A nanobody against a bacterial FMN-binding protein

The starting design was a 115-residue nanobody set against the N-terminus and nearby strands of a bacterial FMN-binding protein.

Target: MLDKKLLEVLTSPPDAAVAIVTQGKDGPHVVNSWNSYAQITEDDKILFPAGRMNETEQNIRANNRVKMTICNREVQGISYKGTGFLVIGTAEFAAKGPDYDTVKAKFPWARAALAIKVESAEQTL

Starting nanobody: QLQLVESGGGLVQAGGSMRLSCAASRNIDDYTMGWHRQAPGKQRELVAKIGGSYITYADSVKGRFTISRDNTKNTVYLQMNSLKVEDTAVYYCAARLSLSKPIYWGQGTQVTVSS

Co-folded model of the target and the binder:
Amino acid sequence: MLDKKLLEVLTSPPDAAVAIVTQGKDGPHVVNSWNSYAQITEDDKILFPAGRMNETEQNIRANNRVKMTICNREVQGISYKGTGFLVIGTAEFAAKGPDYDTVKAKFPWARAALAIKVESAEQTL
Amino acid sequence: QLQLVESGGGLVQAGGSMRLSCAASRNIDDYTMGWHRQAPGKQRELVAKIGGSYITYADSVKGRFTISRDNTKNTVYLQMNSLKVEDTAVYYCAARLSLSKPIYWGQGTQVTVSS
């Protein structure tokens, strides 16, 4: 079960950028997605639709550890309106199966699902 | 310590309906709440969970079961409709504040669906 505040940040308007960081050959590789793209599975994975993300996919195959950040300006933070999370986990790039089917149903342009198994989530604001 | 007490279980005919309640001993505003079940000889499995307004259902119960929460009463509900024999299990209420904290479990309530 994920943190209630994390679920609020990921699933509440307004739309906000998600930064997803993988370990590349030449250092960190960063791509964006949107909180409006996130879908939460029964086993508490966070799914994102992938269009391109070719280097992200290569990085995950070599080292599946990922970091993700997300903020939402309208979710109540520790002291002020607006809060965010640092999420650490492991990722899989699925071109078939239930995670892919879930993503493809909502985002027909996706070639794969980026599935993040959450290991920790820390509220940063 | 957060304590959870389930009620509303019992015997019901297939096709029938039943509503489970889970009373919490403290405010649950900041908790992700859920229902799990365990049938004999099986592992405990997710039924439904609710954060704020975000709700997840197991595929096996979608369209038949509804989770809801009333934070003013510190209570979580599971409305179960169109019950099947396969829904027979002990149903557990669960609460989690964050991934760094343990899950709190209720004692469970037996639901038996007869054909």

All structures and binding outcomes here were computed, and none was measured. Numbering is sequential along each chain, without an antibody scheme.

In CDR1, Thr32 lay against target Met1 and hydrogen-bonded to the backbone of Leu2 and Lys4, while the backbone of Asp29 bonded to Lys4. In CDR2, Lys49 formed a salt bridge with target Asp44 and bonded to the Glu42 backbone, and Tyr54 covered target Thr11 and Ile40. The binder's Leu46, Thr56 and Asp59 gathered around Glu42. From CDR3, Arg96 rested on target Met1, and Leu99 on target Leu2, Val118 and Ser120. Each candidate carried substitutions in the best nanobody so far, called the parent.

With Asp29 to Phe in CDR1, the predicted interaction was strongly disfavored. Asp29 had held target Lys4 through its backbone, which Phe could also offer, yet no reliable pose emerged. An acidic side chain may suit the neighborhood of that lysine better than a ring.

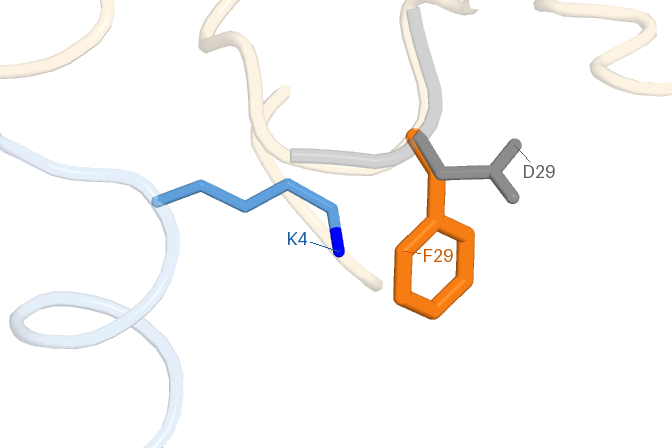
Asp29 to Phe overlaid on the parent's pose near target Lys4, with the old side chain gray, the new one orange and target residues blue. Each close-up shows one of several predicted models, with close polar atoms joined by dashes; the discussion ignores those that don't recur across predictions.

Ala94 to Asp, in CDR3, sharply lowered the predicted affinity. Alanine had only grazed target Met1, and the candidate could not be placed with confidence. A carboxylate was probably costly beside that nonpolar side chain.

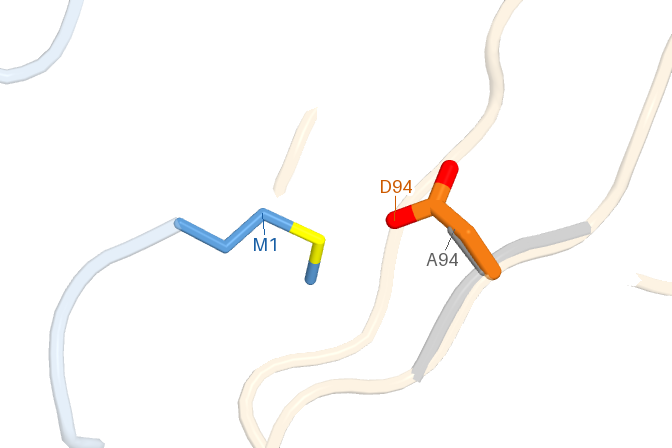
Ala94 to Asp overlaid on the parent's pose, beside target Met1.

The effect of Thr32 to Val on computed binding was severely detrimental. Valine has nearly the shape of threonine but lacks the hydroxyl that bonded to the backbone of target Leu2 and Lys4, which likely explains why no dependable pose remained.

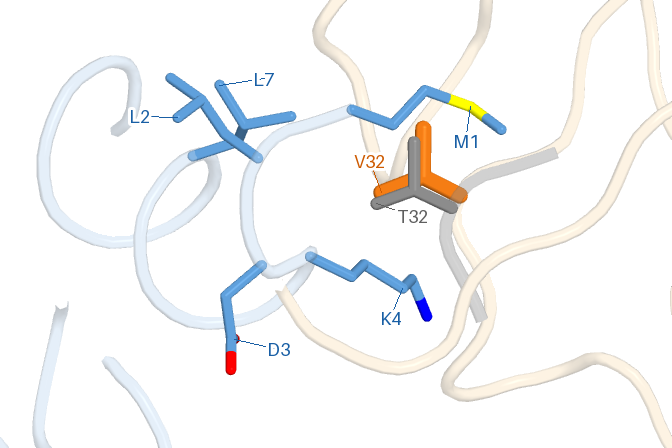
Thr32 to Val, with target Met1, Leu2 and Lys4.

Leu99 to Ile, in CDR3, helped predicted binding and was carried forward. Isoleucine kept the packing on target Leu2, Val118 and Ser120 and the backbone bond to Asp3, while binder Ser98 gained a hydrogen bond to Asp3. Branching at the beta carbon may have steadied the loop.

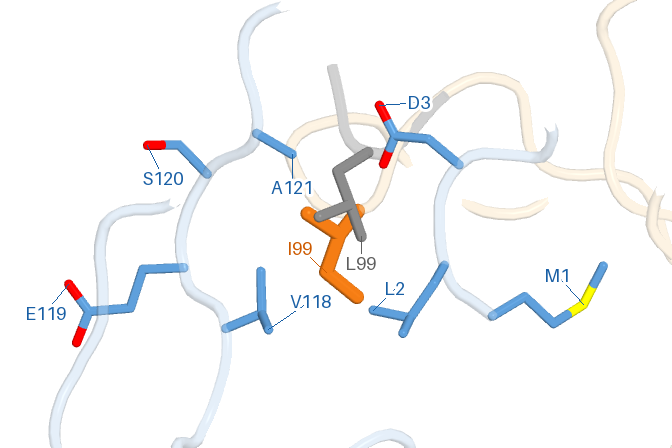
Leu99 to Ile among target Leu2, Asp3, Val118 and Ser120.

Gly52 to Val, in CDR2, made the modelled hold much looser. Glycine had sat just within reach of target Lys4 and Glu8, and valine left the pose uncertain. The position may lack room for a side chain, or need glycine's backbone freedom.

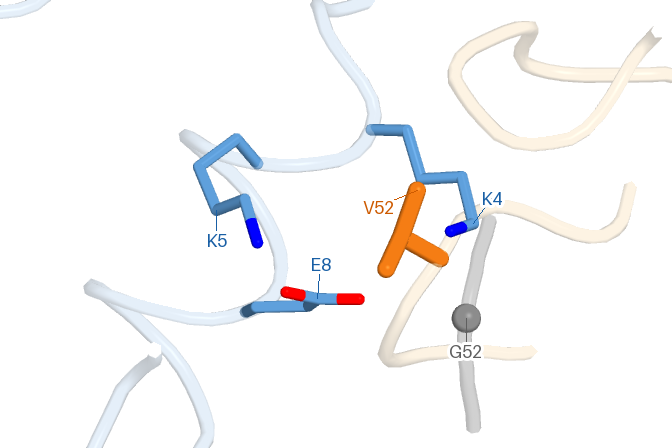
Gly52 to Val overlaid on the parent's pose, near target Lys4, Lys5 and Glu8.

With Asp29 to Trp, the computed interaction was heavily disfavored. Where aspartate had made its backbone bond to target Lys4, tryptophan gave no trustworthy arrangement. Together with the Phe result, this suggested that aromatic bulk fits poorly here.

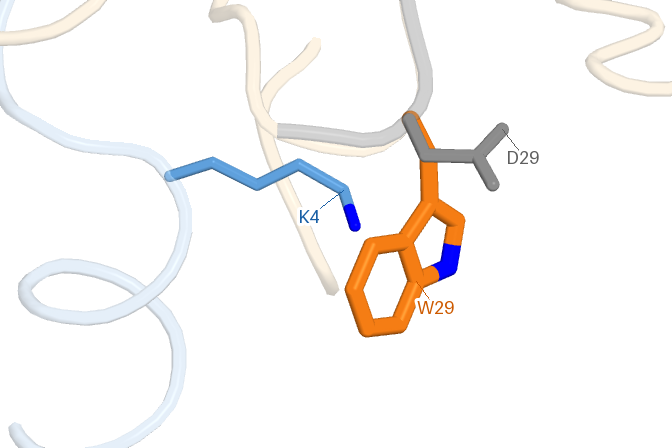
Asp29 to Trp overlaid on the parent's pose, near target Lys4.

Ala58 to Ser together with Ile99 to Val raised the predicted affinity, and both passed into the parent. Ser58 in CDR2 only brushed target Glu42, as alanine had, and Val99 kept all of isoleucine's partners. The contacts did not explain the gain, and neither substitution could be credited alone.

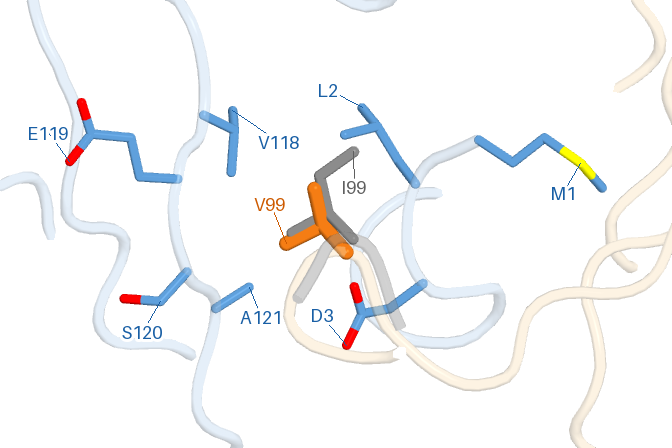
Ile99 to Val among target Leu2, Asp3, Val118 and Ser120.

The joint effect of Lys49 to His and Ser98 to Arg on modelled binding was very detrimental, and the pose became unreliable. Histidine, short and mostly neutral, would struggle to replace lysine's salt bridge to target Asp44, and arginine might not fit where serine bonded to target Asp3. Either could have been responsible.

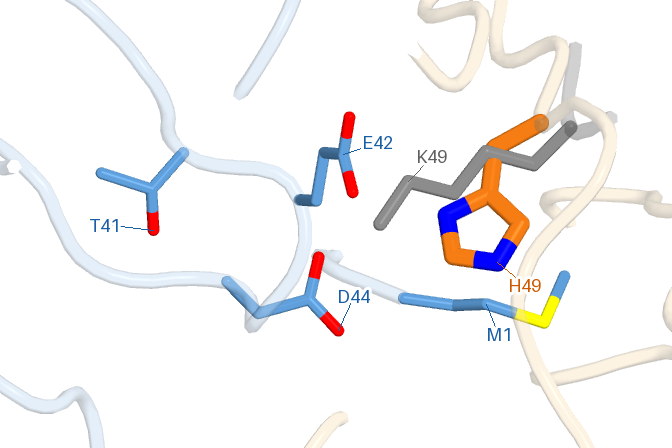
Lys49 to His, with target Thr41, Glu42 and Asp44.

Thr32 to Val, made in the current parent, hurt predicted binding badly. This time there was a pose to inspect: valine lay against target Met1 and Lys4, but the hydrogen bonds to the target backbone were gone. Packing apparently could not replace them. Binder Arg69 also came near the like charge of Lys4.

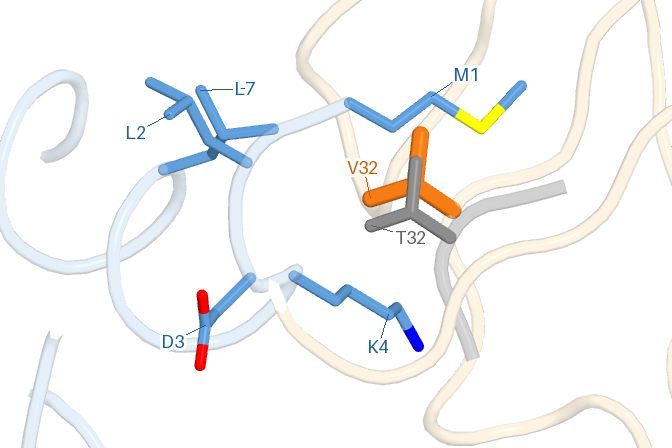
Thr32 to Val beside target Met1, Leu2 and Lys4.

Asp29 to Glu with Arg96 to Lys left the computed hold far looser. Both kept their charges and their contacts, with target Lys4 and Met1 respectively. Elsewhere, binder Ser98 lost its bond to target Asp3, Val99 traded target Leu2 for Ala121, and Lys49 picked up target Met1. CDR3 seemed to have shifted, though which substitution moved it was unclear.

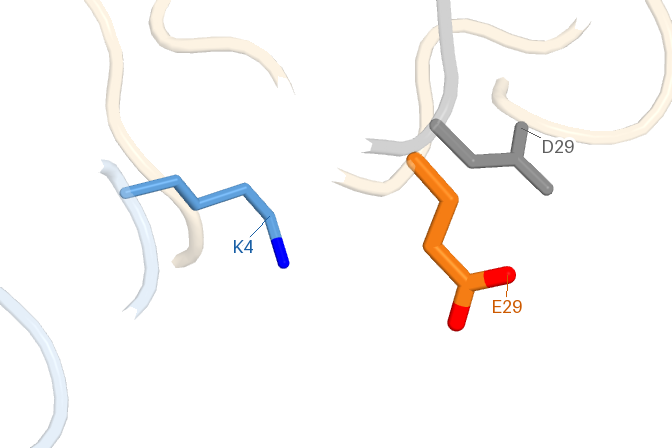
Asp29 to Glu near target Lys4.

With Tyr54 to Phe, the predicted interaction was essentially unaffected, and the parent was retained. Tyr54 had bonded to the backbone of target Ile40 in the starting design, but by now it simply covered Leu7, Thr11 and Ile40. Phenylalanine did the same, so the hydroxyl appeared dispensable.

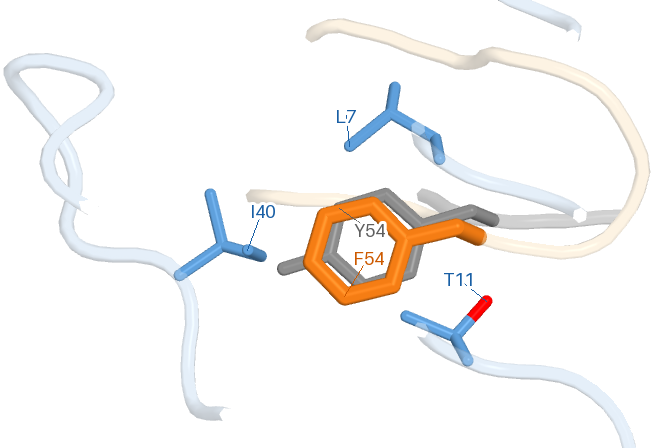
Tyr54 to Phe against target Leu7, Thr11 and Ile40.

Tyr54 to Leu combined with Ser98 to Tyr greatly lowered the expected affinity, leaving no convincing pose. Leucine may have covered target Leu7, Thr11 and Ile40 less well than a ring, or tyrosine may have crowded the spot where serine met target Asp3. The pairing could not separate these possibilities.

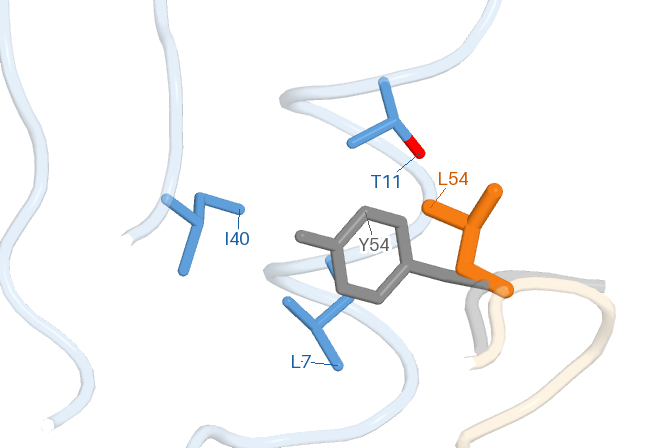
Tyr54 to Leu overlaid on the parent's pose, with target Leu7, Thr11 and Ile40.

The effect of Thr56 to Gln on predicted binding was favorable, and this candidate became the parent. Threonine had by then only skimmed target Glu42, whereas the longer glutamine reached from CDR2 to hydrogen-bond with the Ile40 backbone. Binder Lys49 gained a bond to the backbone of target Thr41, although Arg69 drew near the positive charge of target Lys4.

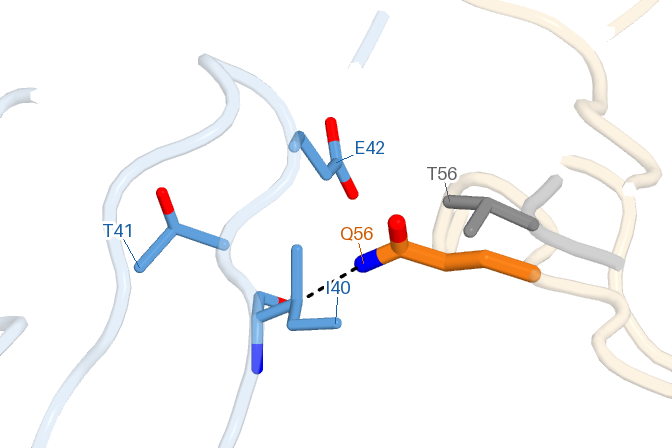
Thr56 to Gln alongside target Ile40, Thr41 and Glu42.

Arg96 to Val hurt computed binding severely. Arginine had lain against target Met1, and with valine the complex was poorly defined. A short, branched side chain probably could not supply the same reach and packing surface.

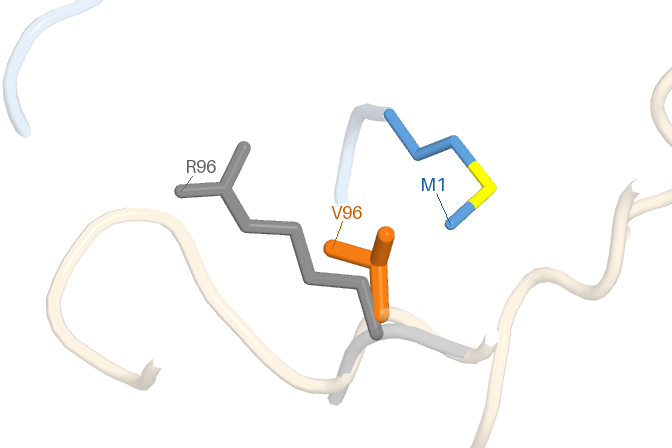
Arg96 to Val overlaid on the parent's pose, beside target Met1.

Thr32 to Val, now alongside Gln56, made the modelled hold much looser. Valine again touched target Met1 and Lys4 without bonding to the backbone, and binder Ala94 lost its packing on Met1. The same result in three parents pointed firmly to the hydroxyl.

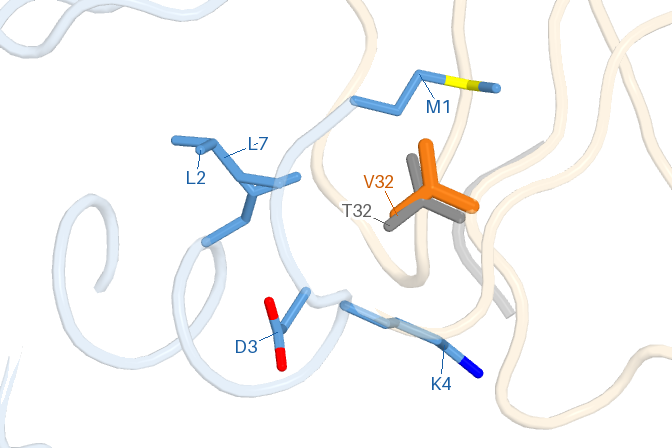
Thr32 to Val near target Met1, Leu2 and Lys4.

With Gly51 to Tyr and Gly52 to Trp, the predicted interaction was strongly disfavored. Both glycines had made only glancing contact with target Lys4, and the large rings yielded no credible pose. As with valine at position 52, crowding or a distorted CDR2 seemed likely, though position 51 was never tested alone.

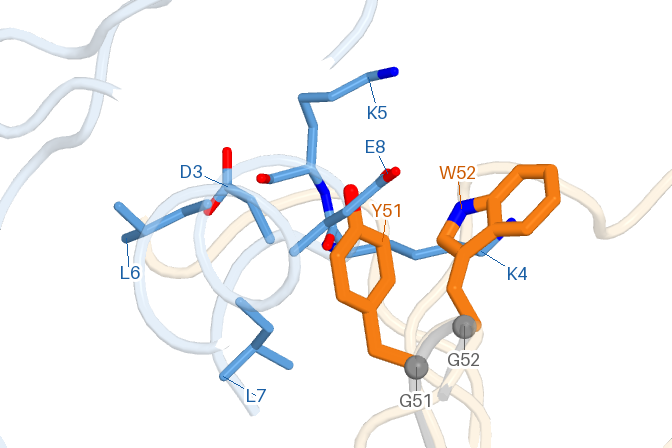
Gly51 to Tyr and Gly52 to Trp overlaid on the parent's pose, with target Asp3 through Glu8.

Gln56 to Gly neither raised nor lowered the predicted affinity appreciably, so glutamine stayed. The bond to the backbone of target Ile40 disappeared, but binder Ser53 gained hydrogen bonds to target Glu8. A more flexible CDR2 may have compensated for one contact by making another.

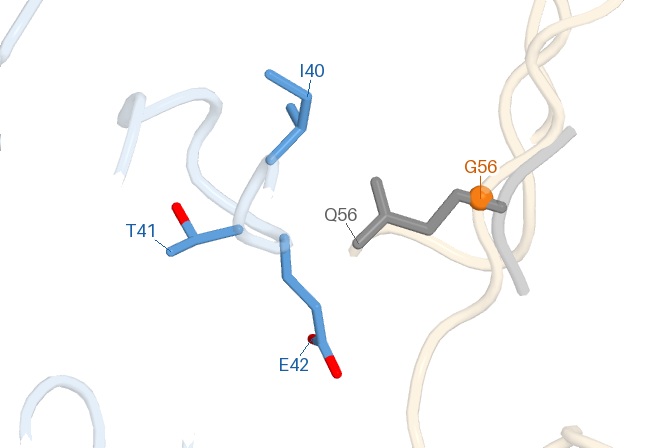
Gln56 to Gly alongside target Ile40, Thr41 and Glu42.

The effect of Gln56 to Thr with Leu97 to Glu on computed binding was detrimental. Threonine gave up the bond to target Ile40, and binder Lys49 lost its bond to target Thr41, although Arg69 moved clear of target Lys4. Glu97 in CDR3, like leucine, scarcely reached target Asp3. The reversal at position 56 could account for the loss, but the added negative charge may have contributed.

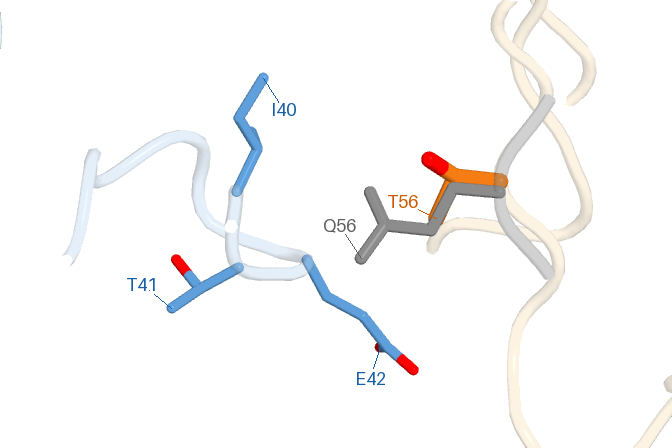
Gln56 to Thr alongside target Ile40, Thr41 and Glu42.

The best design overall carried Thr56 to Gln, Ala58 to Ser and Leu99 to Val. It was predicted to bind far better than the starting design, with a confidently modelled interface.

Final nanobody: QLQLVESGGGLVQAGGSMRLSCAASRNIDDYTMGWHRQAPGKQRELVAKIGGSYIQYSDSVKGRFTISRDNTKNTVYLQMNSLKVEDTAVYYCAARLSVSKPIYWGQGTQVTVSS

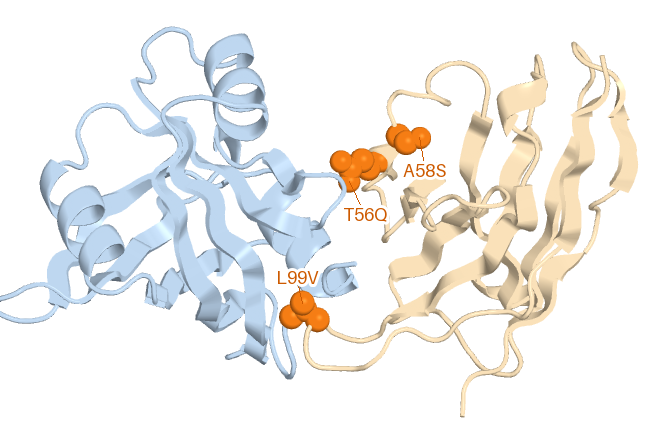
The final complex, with the target pale blue, the binder pale orange and the changed side chains Gln56, Ser58 and Val99 as orange spheres.

The predictions favored a binder that gripped the target's N-terminus with both hydrogen bonds and packing. That meant a threonine hydroxyl at position 32 for the backbone of target Leu2 and Lys4, small Ala94 and long Arg96 against target Met1, and Ser98 bonded to target Asp3. A beta-branched hydrophobic residue at position 99 suited the patch formed by target Leu2, Val118 and Ser120. In CDR2, they favored Lys49 opposite target Asp44 and an aromatic ring, Tyr or Phe, at position 54 over target Leu7, Thr11 and Ile40. At position 56, glutamine did better than threonine, and glycine did about as well as glutamine.

They disfavored removing the hydroxyl at 32, placing an aromatic at 29, adding bulk at Gly52, putting an acid at 94 or shortening 96 to valine. Small residues with little target contact, such as Gly52, were not necessarily space to fill, and even substitutions that preserved shape or charge could cost a great deal of predicted binding.